# Point mutations in a minibinder against a sodium-type flagellar motor component

The target was a sodium-type flagellar motor component from Thermodesulfobacteriota, possibly a single domain of it.

Target sequence: MLNYLDKNDWETGLNYLFKSAEGGYELAYGDIGTILFLYKEDISSAEEWFEKAEDADCFLAPSAYYYGLLLGNEKGDTVKSLKYFRKSAEEGFELAYGELGFLLYLEKIDIDEAEEWFEKADAADCLEAPHAYEYGNLLIKERGDIEKGNFYLKKAENDGY

Starting binder sequence: MTLEQLKNYKPTKGQQKQEKKAMDSLIEGMKQAARHAAKIDGISPEAAAQEIEDLRPELEKAAAKVQPGLKKFAEQEQAKKEAKQ

Co-folded model of the target and the binder:
């Protein structure tokens, strides 16, 4: 019963989005991609729709965040994932802050910028346990700031990480 | 840090708040698409948007099953670190 209702609920929205997309409403592309990715678990179709959004340069900040997640988690495309997390973060979507710092540090792309995004994530109360763990490492290993680094390692531990 | 620990951490309140905002944005996007599609068909755009709005409670329940973040990527990176030790 519940799974049937969940499927019907998304189908109504998807049908409107598909019809709207066919009629030229390009902001529908990222929403279609998001639903397919998160709630239908159709990664390949989601990627195709996110690519349409990319070609049209029509991303809302949450859609860019979810495309970044698909790229990193499902495709292993760290370079493009970073691009879309940055797009989302620069538009003020706070879920992207910690992920951006996380990738910048783990891939050793820009330690200074990673620190800045980790700080923004913490200020927004969006520094998740894996982010806090790596920020603690950054502070100890790259800044020599043992006390602040240990604070963030403890924060991660307190959240179960 | 173990792979098991990566799978079982408590999300922040800020994360949960932003997930709600993302869901609100998605629902509003479906409502705008509904208005646009209704105009193509020559029917009431606001009736179509209201149909989506009436579904909001069920859509929000469905969204509670999603686990956001770079969880798979983090698991792979931790596995690499453990292999080097």
């Amino acid at each position: 019963m519940l799974n049937y209702l969940d499927k019907n609920d998304w189908e109504t929205g998807l049908n409107y989005l598909f019809k709207s997309a066919e009629g030229g409403y390009e902001l529908a592309y990222g929403d279609i991609g998001t639903i397919l990715f998160l709630y239908k678990e159709d990664i390949s179709s989601a990627e195709e729709w996110f690519e349409k959004a990319e070609d049209a340069d029509c991303f809302l900040a949450p859609s860019a965040y979810y495309y970044g997640l698909l790229l990193g988690n499902e495709k292993g495309d760290t370079v493009k994932s970073l691009k879309y997390f940055r797009k989302s973060a620069e538009e003020g979507f706070e879920l992207a802050y910690g992920e951006l710092g996380f990738l910048l540090y783990l891939e050793k792309i820009d330690i200074d910028e990673a620190e800045e995004w980790f700080e923004k994530a913490d200020a927004a109360d969006c520094l998740e346990a894996p982010h806090a763990y790596e920020y603690g490492n950054l502070l100890i290993k790259e800044r020599g700031d043992i006390e602040k680094g240990n604070f963030y390692l403890k924060k991660a531990e307190n959240d179960g990480y | 840090m173990t792979l098991e620990q990566l799978k079982n951490y408590k999300p922040t309140k800020g994360q949960q708040k932003q997930e709600k905002k993302a869901m609100d944005s998605l629902i509003e996007g479906m409502k705008q698409a509904a208005r646009h599609a209704a105009k193509i068909d020559g029917i009431s755009p606001e009736a179509a948007a209201q149909e989506i709005e009436d579904l909001r409670p069920e859509l929000e329940k469905a969204a509670a099953k999603v686990q956001p973040g770079l969880k798979k990527f983090a698991e792979q990176e931790q596995a690499k670190k453990e292999a080097k030790q």

All structures and binding outcomes below were computed, and none was measured.

## Step 1: M30W

On this prediction, M30W in binder helix 2 would make binding about the same. Methionine lay against target Trp10, Gly13, Leu17 and Ile35. Tryptophan kept these partners and added a hydrogen bond to the Gly13 backbone, while binder Met23 lost contact with target Trp10. This largely hydrophobic patch apparently accepted either side chain, and the mutation was not kept.

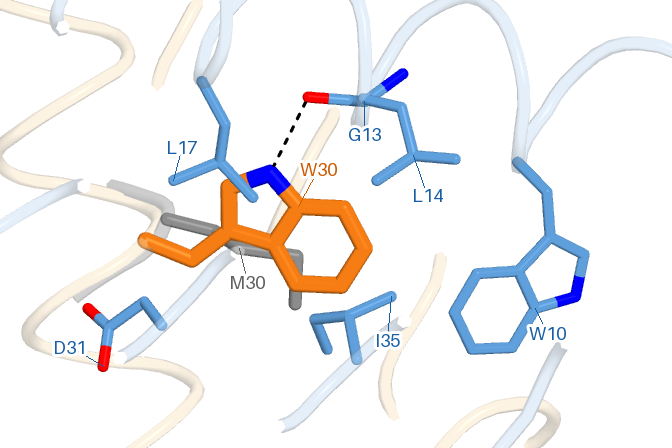
M30W near target Trp10, Gly13, Leu17 and Ile35, with the old side chain in gray, the new one in orange and target residues in blue. These views use one predicted model apiece and draw its polar contacts as dashes; some don't hold up in repeat predictions, and the text doesn't count them.

## Step 2: T12Y

With T12Y applied in the loop before helix 2, binding was presumably maintained. Threonine had hydrogen-bonded to target Glu128 and the Asp125 backbone, whereas tyrosine only rested against target Asp159. The binder shifted, and its Lys21 formed a salt bridge with target Glu94, perhaps offsetting the loss. Threonine was retained.

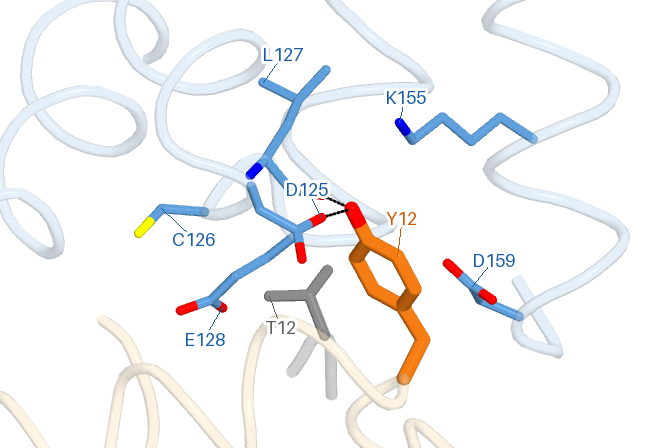
T12Y with target Asp125, Glu128 and Asp159.

## Step 3: Q32F

According to the structural model, Q32F in helix 2 left binding essentially unaffected. Both side chains lay against target Tyr25. Aromatic rings can pair well, but phenylalanine found no further partner, and the parent sequence stood.

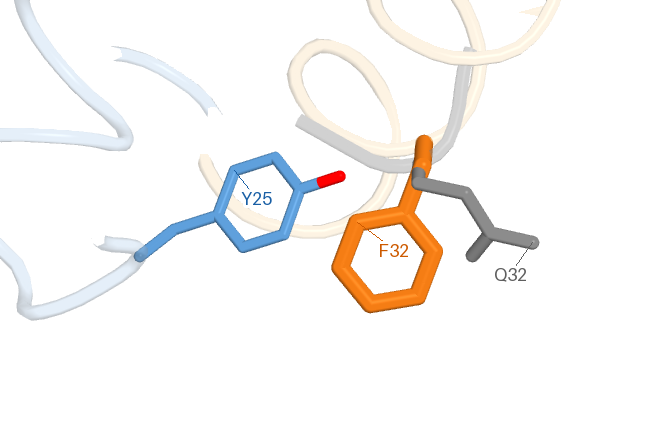
Q32F beside target Tyr25.

## Step 4: V66W

V66W in helix 3 likely left complex formation about as favorable as before. Valine had touched target Leu38 and Tyr39, while the bulkier tryptophan made no consistent target contact. Valine's packing therefore seemed to contribute little. The mutation was dropped.

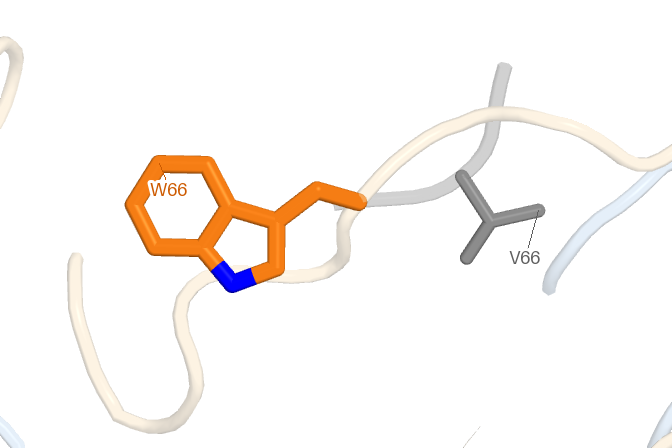
V66W, with the old binder laid onto the new pose and no target residue close enough to be drawn.

## Step 5: A34L

On this prediction, A34L in helix 2 would make binding much weaker. Leucine met target Tyr16, as alanine had, but binder Met23 and Leu26 lost their packing against target Trp10. The larger side chain may have kept the helix from seating closely. Alanine was retained.

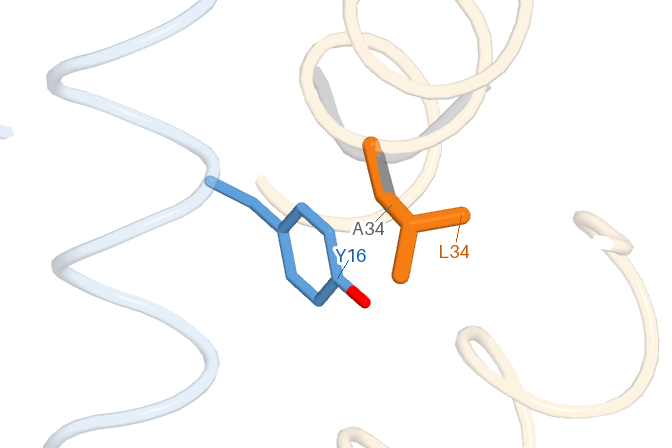
A34L beside target Tyr16.

## Step 6: Y9R

With Y9R applied in the loop after helix 1, binding was presumably greatly enhanced. Tyrosine had rested on target Ala129, Pro130 and Tyr161. The positively charged arginine instead formed a salt bridge with target Glu128.

The pose also shifted. Binder Met1 and Leu6 left target Tyr161, and the Met1 backbone hydrogen-bonded to target Asn73 and Glu99. The gain plausibly reflected both charge pairing with this acidic loop and the repositioned N-terminus. The Y9R variant became the parent sequence.

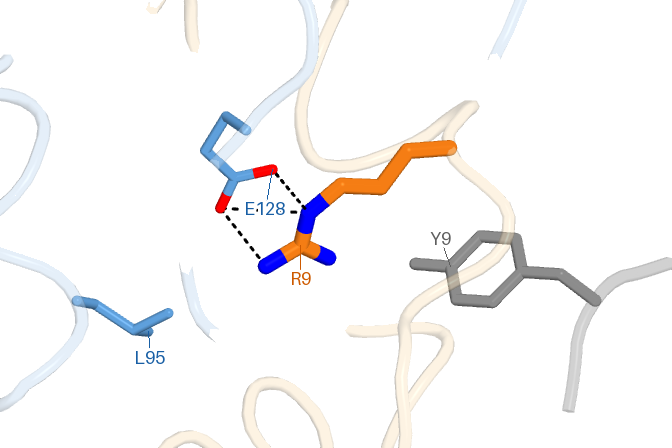
Y9R with target Leu95 and Glu128, the old binder laid onto the new pose.

## Step 7: L55M

According to the structural model, L55M in helix 3 decreased binding. Leucine had touched target Thr12, whereas methionine reached Trp10, Gly13 and Ile35. The binder moved, and its Met1 lost the backbone hydrogen bonds to target Asn73 and Glu99. That rearrangement, more than methionine's local fit, may have been the cost. The mutation was discarded.

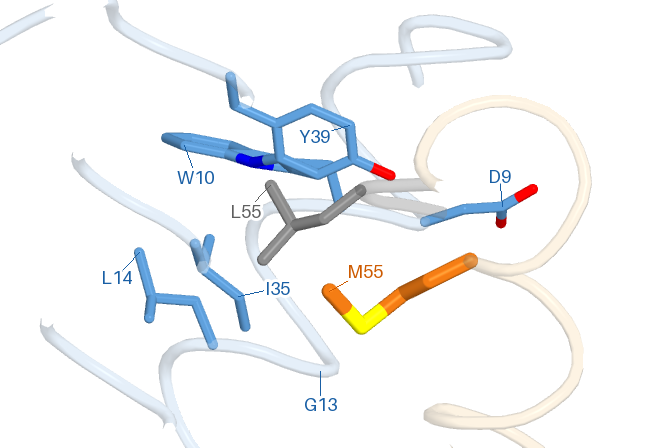
L55M with target Trp10, Gly13 and Ile35, the old binder laid onto the new pose.

## Step 8: Q15G

Q15G in helix 2 likely made little difference to complex formation. Glutamine had contacted target Leu95 and Cys126 and hydrogen-bonded to Glu128, all of which glycine merely grazed. Binder Thr12 took up hydrogen bonding to target Glu128, possibly compensating. The parent sequence was unchanged.

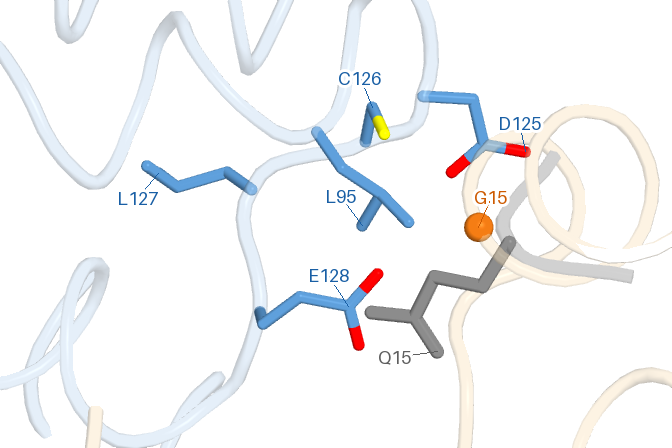
Q15G with target Leu95, Cys126 and Glu128.

## Step 9: E19D

On this prediction, E19D in helix 2 would make binding weaker. Glutamate had only brushed target Leu95. The binder adopted a different pose, in which the shorter aspartate touched target Cys126 and sat near Glu94. Repulsion between the negative charges may have contributed, although the new pose made the cause hard to isolate. Glutamate stayed.

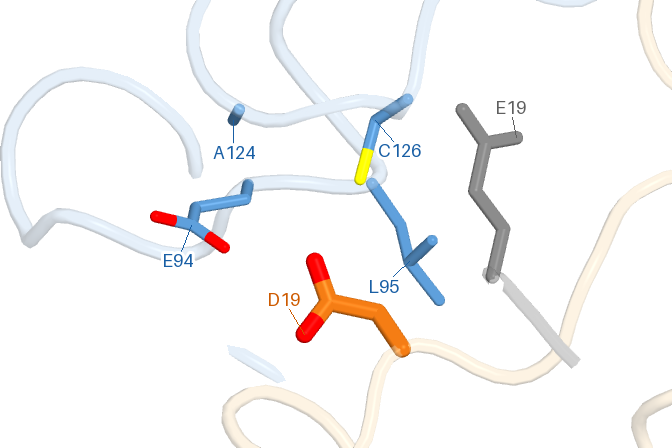
E19D with target Glu94, Leu95 and Cys126, the old binder laid onto the new pose.

## Step 10: A34L

With A34L applied to the parent sequence carrying Y9R, binding was presumably reduced. Leucine again lay against target Tyr16. Binder Met30 gained contact with target Trp10, but binder His36, Asp41 and Ala48 lost packing against target Ser20, Lys19 and Tyr16, respectively. Unfavorable predictions in both backgrounds suggested limited room at position 34, and alanine was kept.

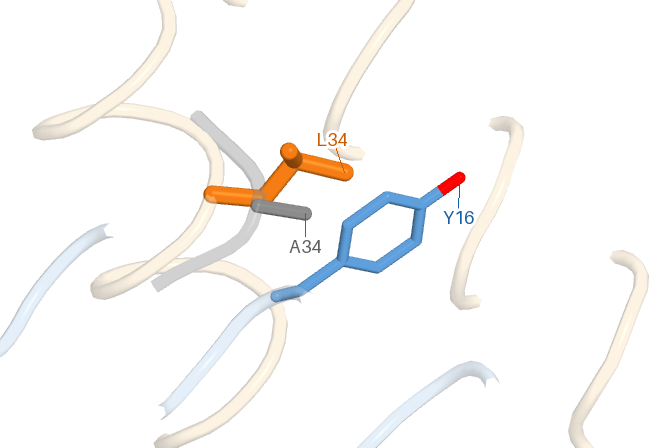
A34L next to target Tyr16.

## Step 11: M1T

According to the structural model, M1T at the N-terminus left binding largely unaffected. Threonine gave up methionine's packing against target Glu128 and Pro130 but hydrogen-bonded to Glu99 and His131. The backbone bonds to target Asn73 and Glu99 persisted, which may explain why the side chain mattered little. M1T was not carried forward.

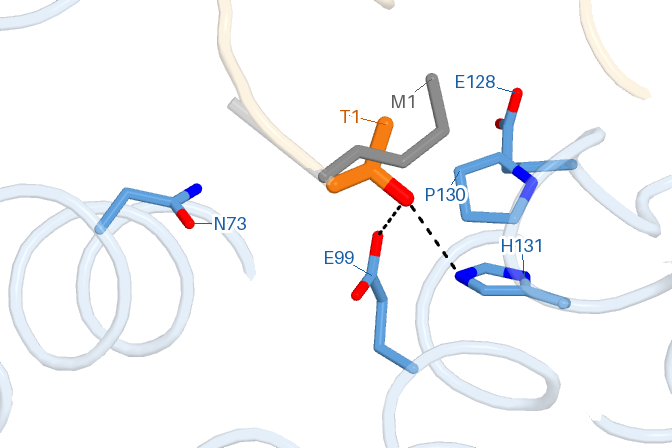
M1T with target Asn73, Glu99, Glu128, Pro130 and His131.

## Step 12: E60Y

E60Y in helix 3 likely favored complex formation. Neither side chain made lasting contact with the target, so local contacts did not explain the gain. Elsewhere, binder Met30 gained packing against target Trp10 and Ile35, and binder Ala37 against target Tyr16, while binder His36 lost its hydrogen bond to target Ser20.

The effect may have been indirect, through helix packing or the removal of negative charge from a binder facing an acidic target. The Y9R+E60Y variant became the parent sequence.

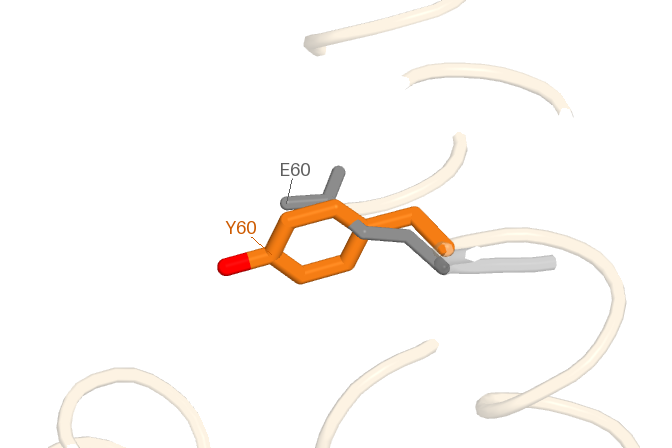
E60Y, with no target residue close enough to be drawn.

## Step 13: L55M

On this prediction, L55M in the Y9R+E60Y background would make binding no different. Methionine kept leucine's contact with target Thr12 and added Asp9, without the shift seen in step 7. Its effect thus seemed to depend on the surrounding sequence and pose. Leucine was retained.

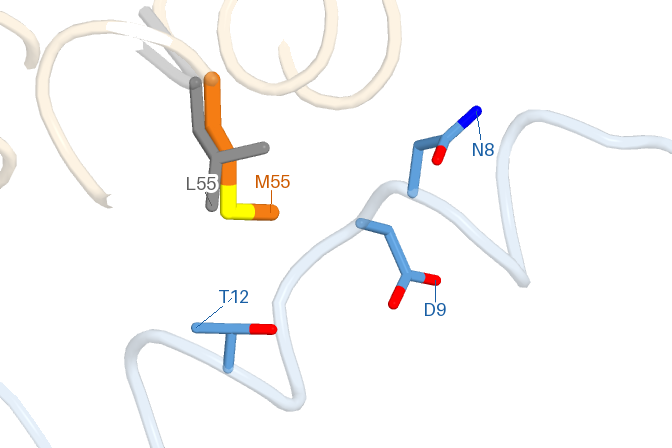
L55M with target Asp9 and Thr12.

## Step 14: G14H

With G14H applied in helix 2, binding was presumably maintained. Glycine's backbone hydrogen bond to target Asp125 gave way to histidine packing against Ala124 and Asp125. The exchange appeared roughly even, and the mutation was not adopted.

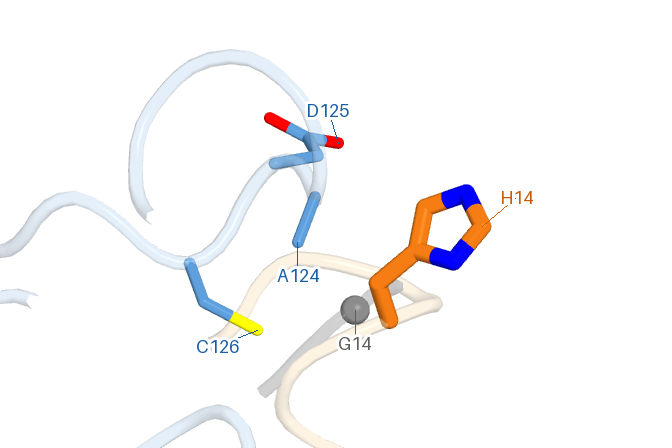
G14H with target Ala124, Asp125 and Cys126.

## Step 15: E51K

According to the structural model, E51K in helix 3 had little effect on binding. Glutamate had touched target Thr12 and Tyr16 and hydrogen-bonded to the latter, while lysine kept only the Thr12 contact. Either that bond contributed little or the charge reversal offset its loss. The parent sequence stood.

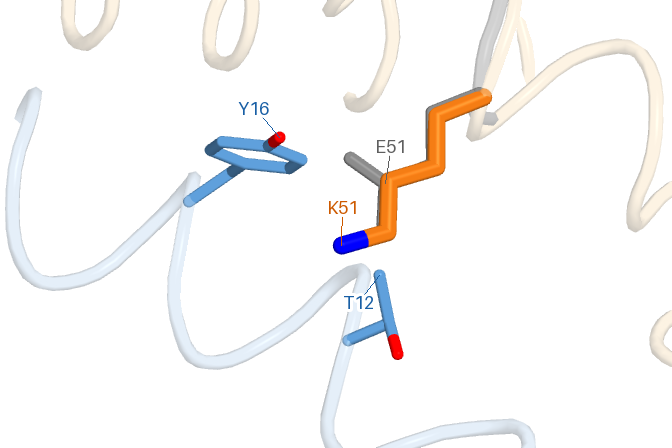
E51K with target Thr12 and Tyr16.

## Final design and target preferences

The best design was Y9R+E60Y. It had a confidently modelled interface and was predicted to bind far better than the starting sequence.

Final sequence: MTLEQLKNRKPTKGQQKQEKKAMDSLIEGMKQAARHAAKIDGISPEAAAQEIEDLRPELYKAAAKVQPGLKKFAEQEQAKKEAKQ

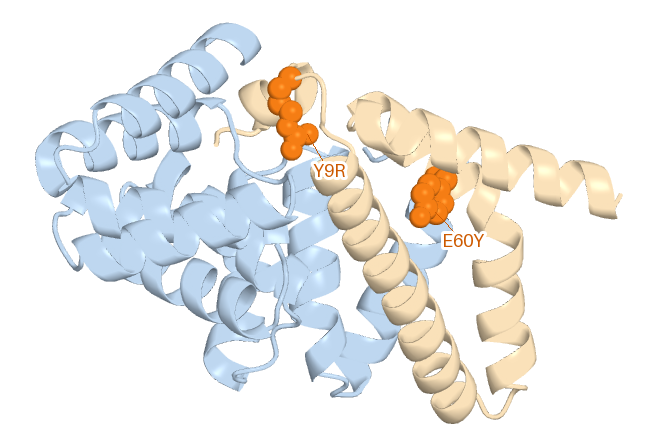
The final complex, with the target in pale blue, the binder in pale orange and the side chains changed by Y9R+E60Y as orange spheres.

The predictions favored a positive side chain at binder position 9, paired with target Glu128, and an N-terminal backbone able to hydrogen-bond to target Asn73 and Glu99. They also preferred tyrosine to glutamate at binder position 60, outside the contact surface.

The modelled hydrophobic core placed binder Met23, Leu26, Met30 and Leu59 on the patch formed by target Trp10, Leu17 and Ile35, with position 30 also accepting tryptophan. Binder Ala34, Ala37, Ala48 and Ile52 surrounded target Tyr16. Polar contacts linked binder Gln18 to target Glu94, and binder Lys7 and Asp41 to target Glu41 and Lys19, respectively. Of these positions, only 30 and 34 were varied.

Binder positions 1, 12, 14, 15, 32, 51 and 66 tolerated the substitutions tried, without predicted gain. The predictions argued against replacing the small alanine at position 34 with leucine, placing aspartate at position 19 near target Glu94, and using methionine at position 55, which was neutral at best.